# Nanobody mutations at the interface with a peptidase propeptide and YPEB domain-containing protein

The target is a peptidase propeptide and YPEB domain-containing protein from unclassified Hyphomicrobiales.

Target sequence, possibly a single domain: MNMFPILALTAIGFVQPVAEPSMPKVEACLTAHEKREAIEERRAVQPLVALKAAGAGEKIRADLCKTEGGLVYLITTLGPNGHVSRVIVDAMSGQRMGAR

Starting nanobody, numbered sequentially: QVQLQESGGGLVQPGGSLRLSCAASGFTISSYDVGWVRQAPGEGREWVSAIFARDGRTYYADSVKGRFTIARDNVKNTLYLLMDSLKSDDTAVYYCARFRSLDSDDPTSRSYWGQGTQVTVSS

Predicted complex (target, then binder):
Amino acid sequence: MNMFPILALTAIGFVQPVAEPSMPKVEACLTAHEKREAIEERRAVQPLVALKAAGAGEKIRADLCKTEGGLVYLITTLGPNGHVSRVIVDAMSGQRMGAR
Amino acid sequence: QVQLQESGGGLVQPGGSLRLSCAASGFTISSYDVGWVRQAPGEGREWVSAIFARDGRTYYADSVKGRFTIARDNVKNTLYLLMDSLKSDDTAVYYCARFRSLDSDDPTSRSYWGQGTQVTVSS
């Protein structure tokens, strides 16, 4: 009879806070020429990959920018009711890192 | 504190022109992404135009391209929307807005809006 409370490990929704990564501080952004170079040299995925990762909303601006952790896409999106967000996508992996 | 005050709205006939002004206080307008949002009766808010601080590039909604011009005057700390060739579909309350800052030290980090100015286009 094993009553060891493995149930102390059973995650009922509010047990395991996932440590959320800090949203990276965006520093200088690349010029159009530098962006093309980064993409050609495979230091960044194609912009369409990042735009898809940013999710819904009208993408009105997408910049490739430096952070301490490397290049990111910084994507400005417009949502309904005047909502605006800035989405950060890792330039190498194309994975969304966060939004504000 | 941060305040945005719009003016320049009014009643105008189709084909007419207006210039909206937005006086900003509590921040330097050229240091932030800023723009204009409108809300027609019974509808949600719609972004009309924006100007970005980093490089001065502009955005316009398709419905206003070629007719509206956004501009800022950094000496007067004022944002403008020059509206030409107005149509009845442009009837709305127009708000000046500041985008959320990425580098804000403000723990509440948010967009800021003015009180709005009414534009009515009717024949």
């Amino acid at each position: 009879m094993n009553m060891f409370p493995i149930l102390a490990l059973t995650a009922i929704g509010f047990v395991q806070p996932v440590a959320e990564p800090s949203m990276p501080k965006v520093e200088a952004c690349l010029t159009a020429h530098e962006k093309r170079e980064a993409i050609e040299e495979r230091r960044a995925v194609q912009p369409l990959v990042a735009l898809k990762a940013a999710g819904a909303g009208e993408k009105i601006r997408a910049d490739l920018c430096k952070t301490e952790g490397g290049l990111v896409y910084l994507i400005t999106t417009l949502g309904p009711n005047g909502h605006v967000s800035r989405v950060i996508v890792d330039a190498m992996s194309g994975q969304r890192m966060g939004a504000r | 504190q941060v305040q945005l005050q719009e003016s320049g709205g009014g009643l105008v006939q189709p084909g007419g022109s207006l210039r909206l002004s937005c006086a900003a206080s509590g921040f330097t307008i050229s240091s932030y992404d800023v723009g204009w949002v409108r809300q027609a009766p019974g509808e949600g808010r719609e972004w009309v135009s924006a100007i970005f601080a980093r490089d001065g590039r502009t955005y316009y909604a398709d419905s206003v391209k070629g007719r509206f011009t956004i501009a800022r005057d950094n000496v007067k700390n004022t944002l403008y929307l020059l509206m030409d060739s107005l149509k009845s579909d442009d009837t709305a309350v127009y708000y000046c807005a500041r985008f959320r800052s990425l580098d804000s030290d403000d723990p509440t980090s948010r967009s800021y809006w003015g009180q709005g100015t009414q534009v009515t286009v009717s024949s």

All structures and outcomes here are computed predictions, untested by experiment.

## CDR1, CDR2 and binder position 102

Trial 1 mutates binder aspartate 33 to isoleucine in CDR1 and aspartate 55 to leucine in CDR2. The pair is predicted to reduce affinity greatly. The aspartates form salt bridges with target Arg86 and Arg61, respectively, and the variant has no reliable pose. Leaving both arginines without these acidic partners is a plausible cause, although the two effects cannot be separated. The starting design remains the parent sequence, the basis for each trial until a variant improves on it.

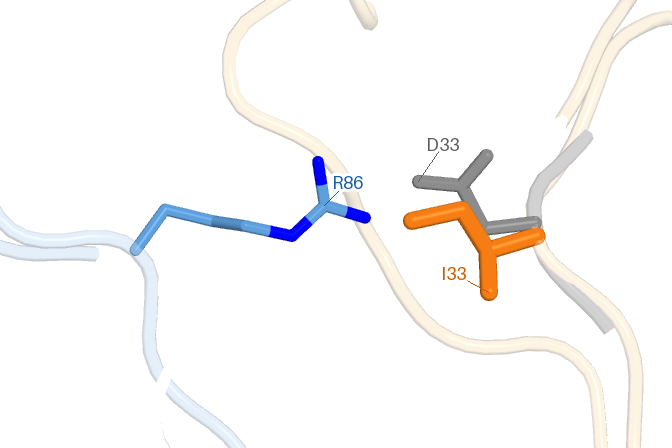
Aspartate 33 to isoleucine, overlaid on the parent pose, with the old side chain gray, the new one orange and target Arg86 blue. The close-ups each come from a single predicted structure, whose polar contacts are dashed; the discussion ignores those that don't recur across predictions.

Trial 2 changes leucine 102 to serine in CDR3. According to the prediction, this variant binds worse than the parent sequence. Leu102 rests against target Leu74 and Arg86 and has a backbone hydrogen bond to target Arg100. The variant's placement is uncertain, but serine is probably too small and polar to replace that packing.

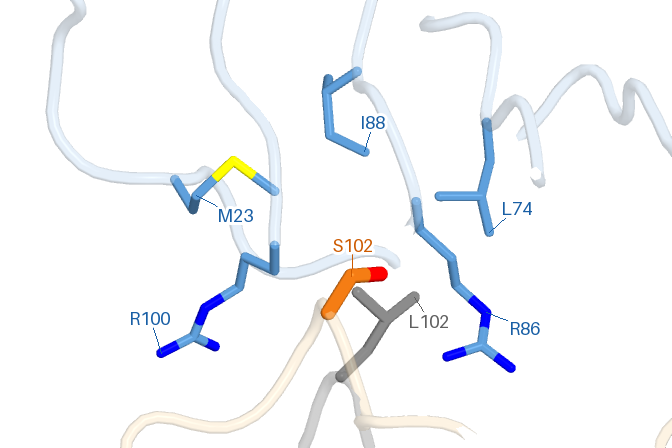
Leucine 102 to serine, near target Leu74, Arg86 and Arg100.

For trial 3, arginine 54 to histidine in CDR2, the computed call is weaker binding. Arg54 touches target Cys29 and pairs with target Asp63, despite the nearby positive charge of target Arg61. Histidine's contacts are unresolved, but this shorter, mostly neutral side chain is unlikely to preserve the salt bridge.

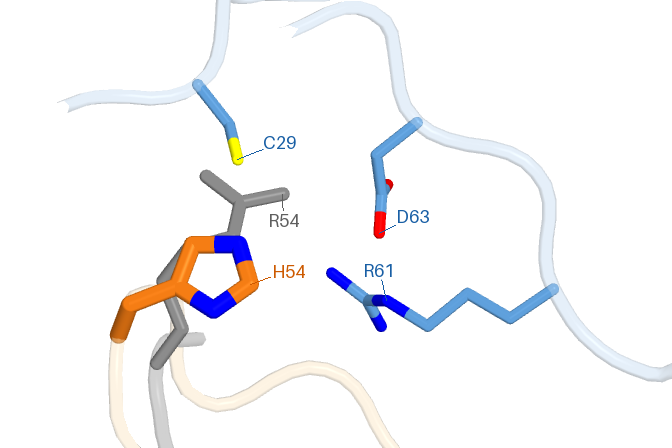
Arginine 54 to histidine, with target Cys29, Arg61 and Asp63.

Trial 4 mutates binder leucine 102 to tyrosine. The predicted outcome is a gain of affinity. Tyrosine keeps the contacts with target Leu74 and Arg86, reaches target Met23, Val26 and Ile88, and hydrogen-bonds to the backbone of target Pro24. The broad ring and its hydroxyl appear to more than repay the lost backbone bond to target Arg100. Tyr102 enters the parent sequence.

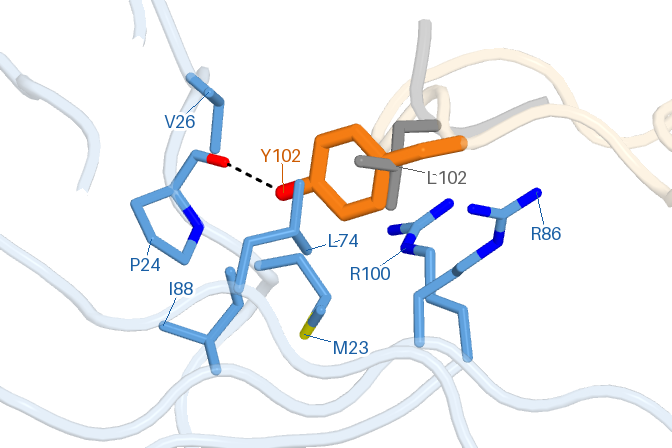
Leucine 102 to tyrosine, among target Met23, Pro24, Val26, Leu74, Arg86 and Ile88.

## The loops facing the target's strands

Trial 5, phenylalanine 52 to tyrosine in CDR2, is expected to impair binding severely. Phe52 lies against target Ile60 and Arg61, whereas the variant cannot be placed with confidence. Since only a hydroxyl is added, the site may lack either room or a hydrogen-bond partner for it.

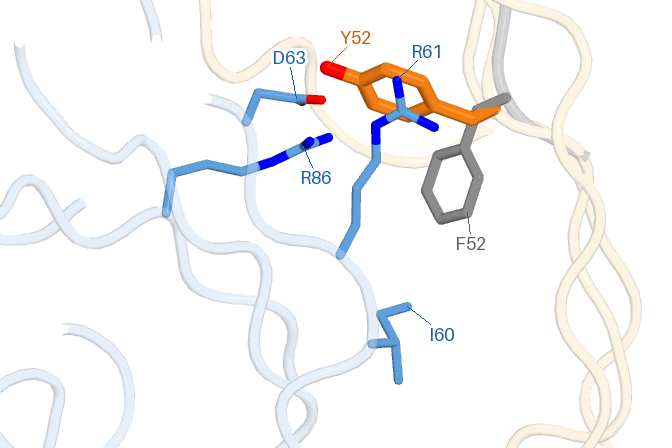
Phenylalanine 52 to tyrosine, overlaid on the parent pose beside target Ile60 and Arg61.

Trial 6 combines aspartate 33 to proline in CDR1 with phenylalanine 99 to leucine in CDR3. In the modelled complex, this is a strongly affinity-reducing change. Asp33 pairs with target Arg86, and Phe99 covers target Ile60, Thr76 and Val84. Proline removes a charge and leucine offers less surface, but no dependable pose emerges, and neither mutation is isolated here.

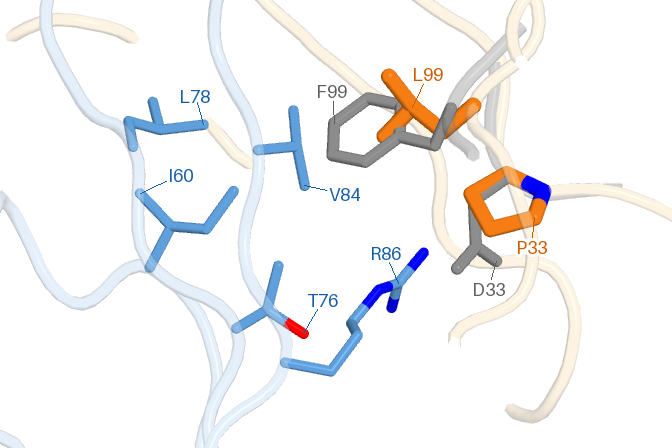
Aspartate 33 to proline and phenylalanine 99 to leucine, overlaid on the parent pose with target Ile60, Thr76, Val84 and Arg86.

Trial 7 changes binder arginine 100 to methionine in CDR3. The variant is predicted to bind far worse than the parent sequence. Methionine retains the backbone hydrogen bond to target Arg86 and adds packing against target Arg100, while binder Phe99 loses contact with target Thr76. These modest differences do not explain so large a loss.

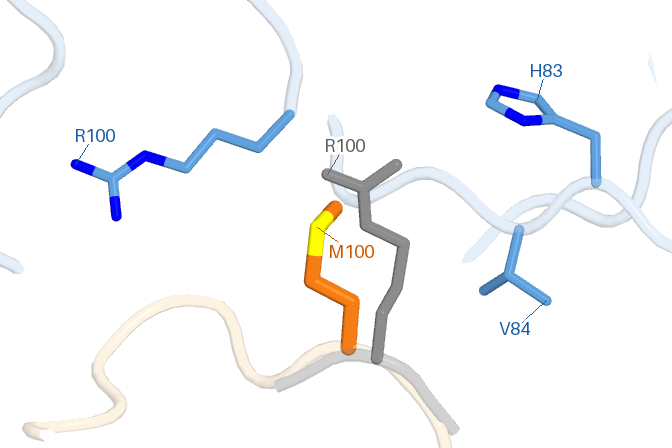
Binder arginine 100 to methionine, with target His83, Val84 and Arg100.

For trial 8, binder phenylalanine 52 to glutamine with aspartate 103 to tyrosine, the computed call is much weaker binding. Asp103, in CDR3, only grazes target Arg100, while Phe52 supplies a hydrophobic face to target Ile60 and Arg61. Losing that face could be costly, but the variant's pose is uncertain and the new tyrosine may also contribute.

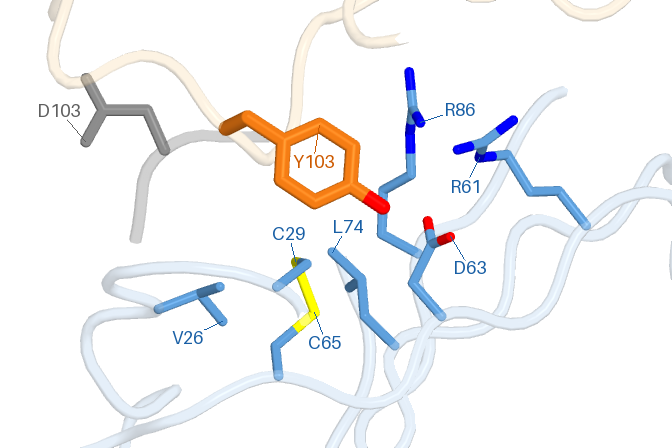
Aspartate 103 to tyrosine, overlaid on the parent pose with target Val26, Cys29, Leu74 and Arg86.

Trial 9 mutates arginine 57 to lysine in CDR2 and tyrosine 102 to isoleucine in CDR3. A loss of affinity is predicted. Arg57 sits close to the like-charged target Arg61, which lysine scarcely contacts. Isoleucine keeps only target Leu74 and Arg86 from tyrosine's partners. In the framework, Trp113 gains contact with target Gly82 and Trp47 loses target Val84. The smaller footprint at position 102 is a likely, though unisolated, cause.

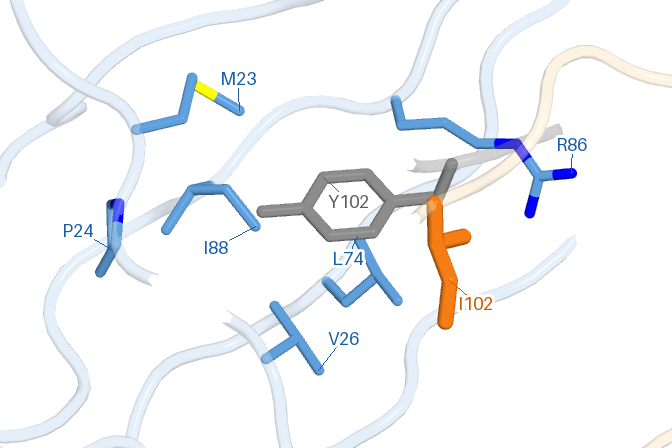
Tyrosine 102 to isoleucine, with target Met23, Pro24, Val26, Leu74, Arg86 and Ile88.

Trial 10, tyrosine 59 to phenylalanine in CDR2 with serine 104 to tyrosine in CDR3, is expected to weaken binding greatly. Tyr59 lies against target Glu58, Ile60 and Leu78 and hydrogen-bonds to the glutamate, while Ser104 merely brushes target Lys25 and Arg100. The variant has no well-defined pose, and the missing hydroxyl, the added bulk or both could be responsible.

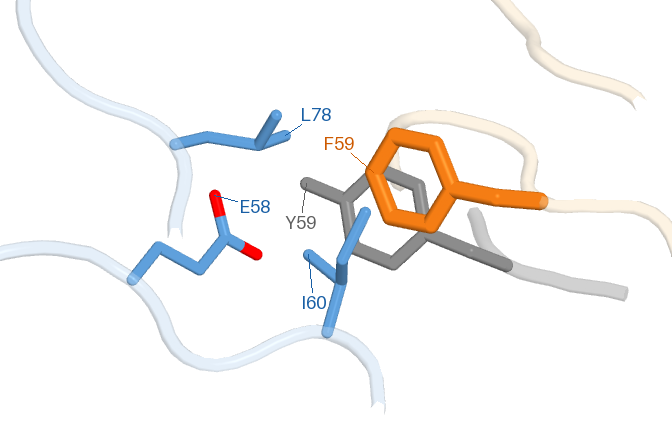
Tyrosine 59 to phenylalanine, with target Glu58, Ile60 and Leu78.

## Charged positions in the binder's loops

Trial 11 changes aspartate 106 to tryptophan in CDR3. The mutation is computed to be sharply affinity-reducing. Asp106 has no persistent target contact and the variant cannot be positioned reliably, so contacts do not explain the result. A bulky aromatic group might disturb the loop's shape.

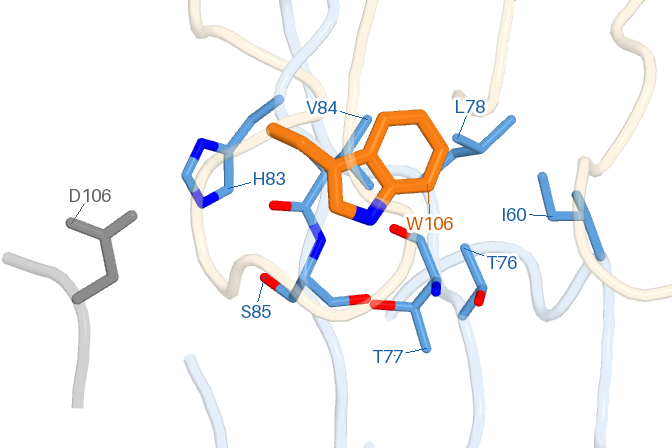
Aspartate 106 to tryptophan, overlaid on the parent pose with target Ile60, Thr76, Leu78 and Val84.

Trial 12 mutates binder arginine 57 to tyrosine and arginine 100 to phenylalanine. According to the prediction, the variant binds worse than the parent sequence. Tyr57 replaces a like-charge approach to target Arg61 with packing. Phe100 keeps the backbone bond to target Arg86 and leans on both that residue and target Arg100.

The framework contacts also change: binder Arg45 and Trp113 gain target Gly82, while Trp47 trades it for target Ile60. Hydrogen bonds from Arg45 to target Asn81 and from Trp47 to the Gly82 backbone disappear, which may outweigh the added packing.

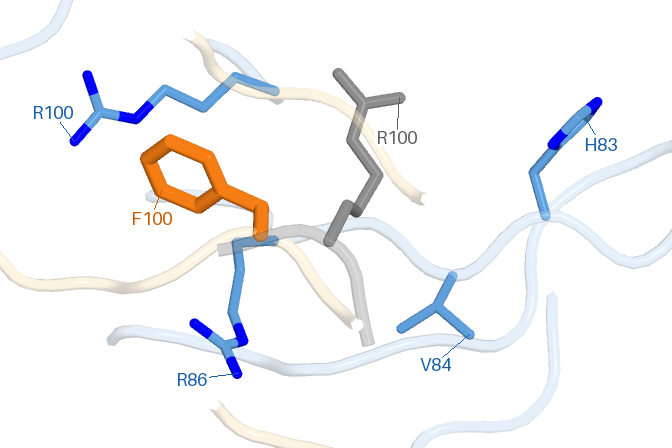
Binder arginine 100 to phenylalanine, with target His83, Val84, Arg86 and Arg100.

For trial 13, binder aspartate 33 to glutamate with arginine 54 to glycine, the computed call is far weaker binding. Glutamate preserves the salt bridge to target Arg86, but glycine gives up target Cys29 and Asp63. Binder Trp47 also loses its hydrogen bond to target Gly82. The result fits a role for Arg54, as in trial 3, though the longer acid may carry its own cost.

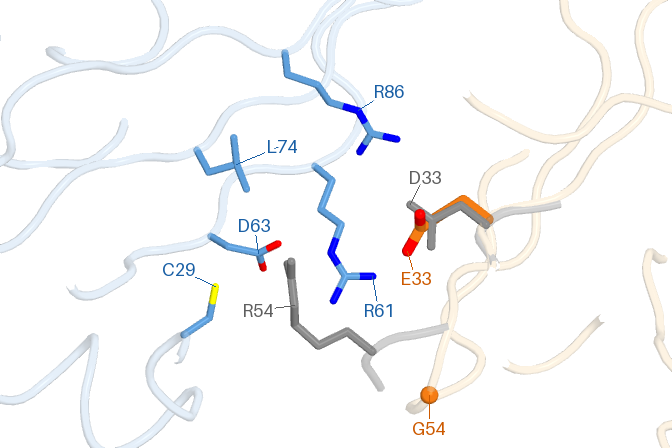
Aspartate 33 to glutamate and arginine 54 to glycine, with target Cys29, Arg61, Asp63 and Arg86.

Trial 14 changes binder aspartate 33 to proline alone. The predicted outcome is a large loss of affinity. The variant's pose is unresolved, but proline cannot form the salt bridge to target Arg86 and may distort CDR1. This mutation alone could account for the outcome of trial 6.

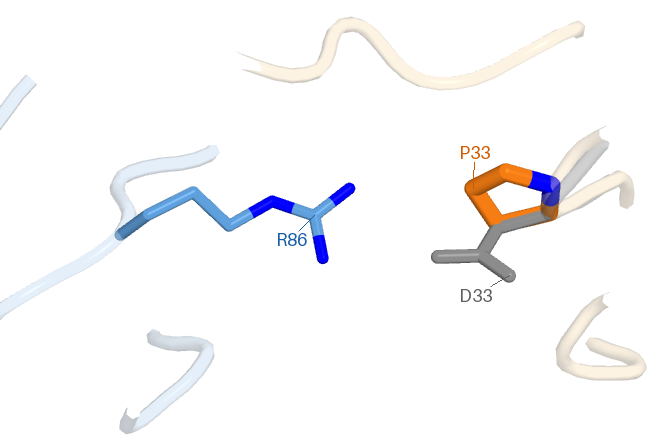
Aspartate 33 to proline, overlaid on the parent pose beside target Arg86.

## CDR2 and CDR3 around target Arg61 and Val84

Trial 15, binder arginine 57 to lysine with phenylalanine 99 to leucine, is predicted to improve binding. Lysine only skims target Arg61, which may ease repulsion. Leucine keeps target Val84 but releases Ile60 and Thr76, and binder Trp113 gains contact with target Gly82. A smaller residue at position 99 might let the framework settle closer, but neither mutation can be credited separately. Both enter the parent sequence.

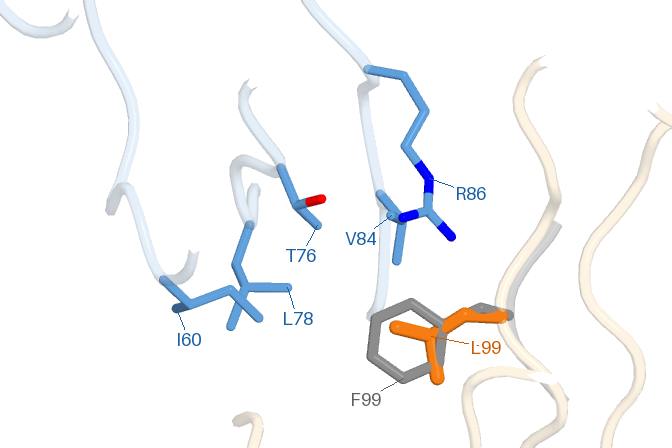
Phenylalanine 99 to leucine, with target Ile60, Thr76 and Val84.

Trial 16 mutates binder tyrosine 102 to glutamine. In the modelled complex, this reduces affinity greatly. Glutamine touches only target Arg86, losing target Met23, Val26, Leu74, Ile88 and Arg100, along with the hydrogen bond to Pro24. As the serine and isoleucine variants also suggest, this largely hydrophobic patch seems to reward broad nonpolar coverage.

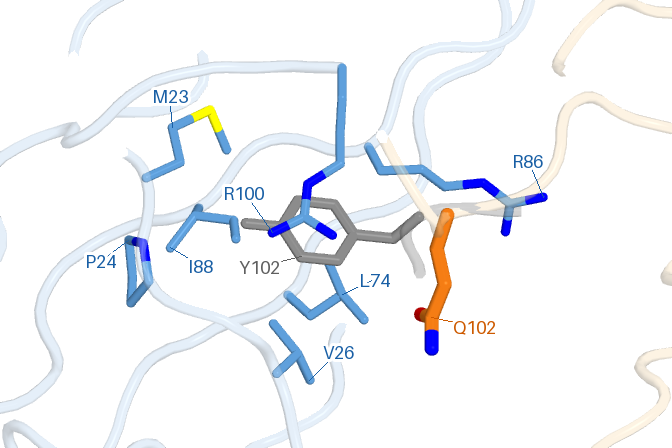
Tyrosine 102 to glutamine, with target Met23, Pro24, Val26, Leu74, Arg86 and Ile88.

Trial 17 combines phenylalanine 52 to aspartate in CDR2 with serine 111 to phenylalanine in CDR3. The variant is expected to bind far worse than the parent sequence. It lacks the ring that meets target Ile60 and Arg61, and adds bulk where Ser111 lightly touches target Val84. Its placement is unreliable, and either change could be responsible.

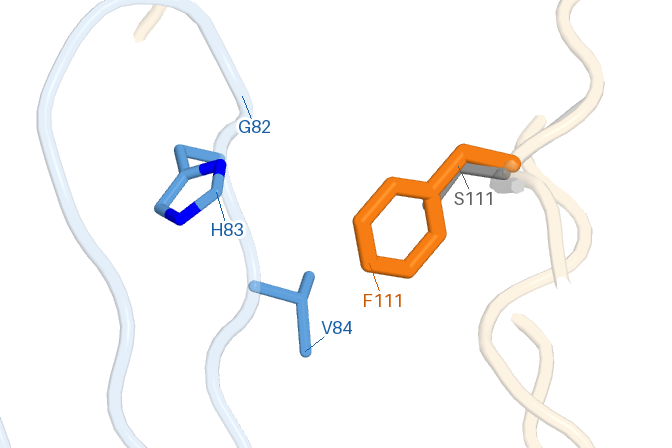
Serine 111 to phenylalanine, overlaid on the parent pose with target Gly82, His83 and Val84.

For trial 18, binder lysine 57 to aspartate, the computed call is essentially unchanged binding. A marginal contact with target Arg61 becomes a salt bridge. The cost of desolvating the charges may cancel the benefit, especially as binder Asp55 already pairs with that arginine. The parent sequence keeps Lys57.

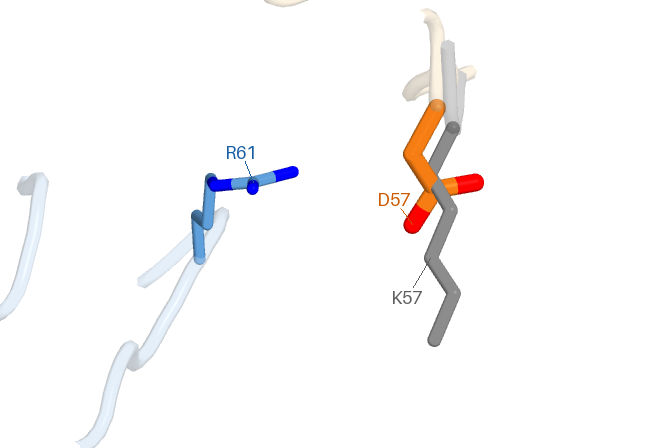
Lysine 57 to aspartate, with target Arg61.

## The whole interface

The best design comes from trial 15 and carries arginine 57 to lysine, phenylalanine 99 to leucine and leucine 102 to tyrosine. It is predicted to bind far better than the starting nanobody, with moderate confidence in the modelled interface.

Final sequence: QVQLQESGGGLVQPGGSLRLSCAASGFTISSYDVGWVRQAPGEGREWVSAIFARDGKTYYADSVKGRFTIARDNVKNTLYLLMDSLKSDDTAVYYCARLRSYDSDDPTSRSYWGQGTQVTVSS

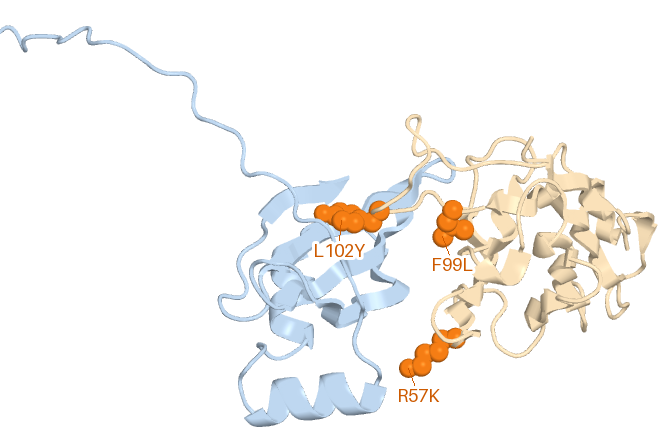
The final complex, with the target pale blue, the binder pale orange and the side chains that differ from the start as orange spheres.

The predictions favor a binder that complements the charges on the target's strands: Asp33 for target Arg86, Arg54 for target Asp63 and, less directly tested, Asp55 for target Arg61. They favor phenylalanine at binder position 52 and tyrosine at 102, where a ring can span hydrophobic residues and still offer a hydrogen bond. Lys57 and Leu99 are favored as a pair, although position 57 accepts aspartate about equally well. Binder Tyr59 meets target Glu58, Ile60 and Leu78, and the unmutated framework residues Arg45, Trp47 and Trp113 hold the region around target Asn81 and Gly82.

The predictions disfavor removing the original salt bridges, adding polarity at binder position 52, shrinking Tyr102, and replacing binder Arg100 or Asp106 with hydrophobic residues. Extra packing or a new salt bridge does not by itself ensure better predicted binding.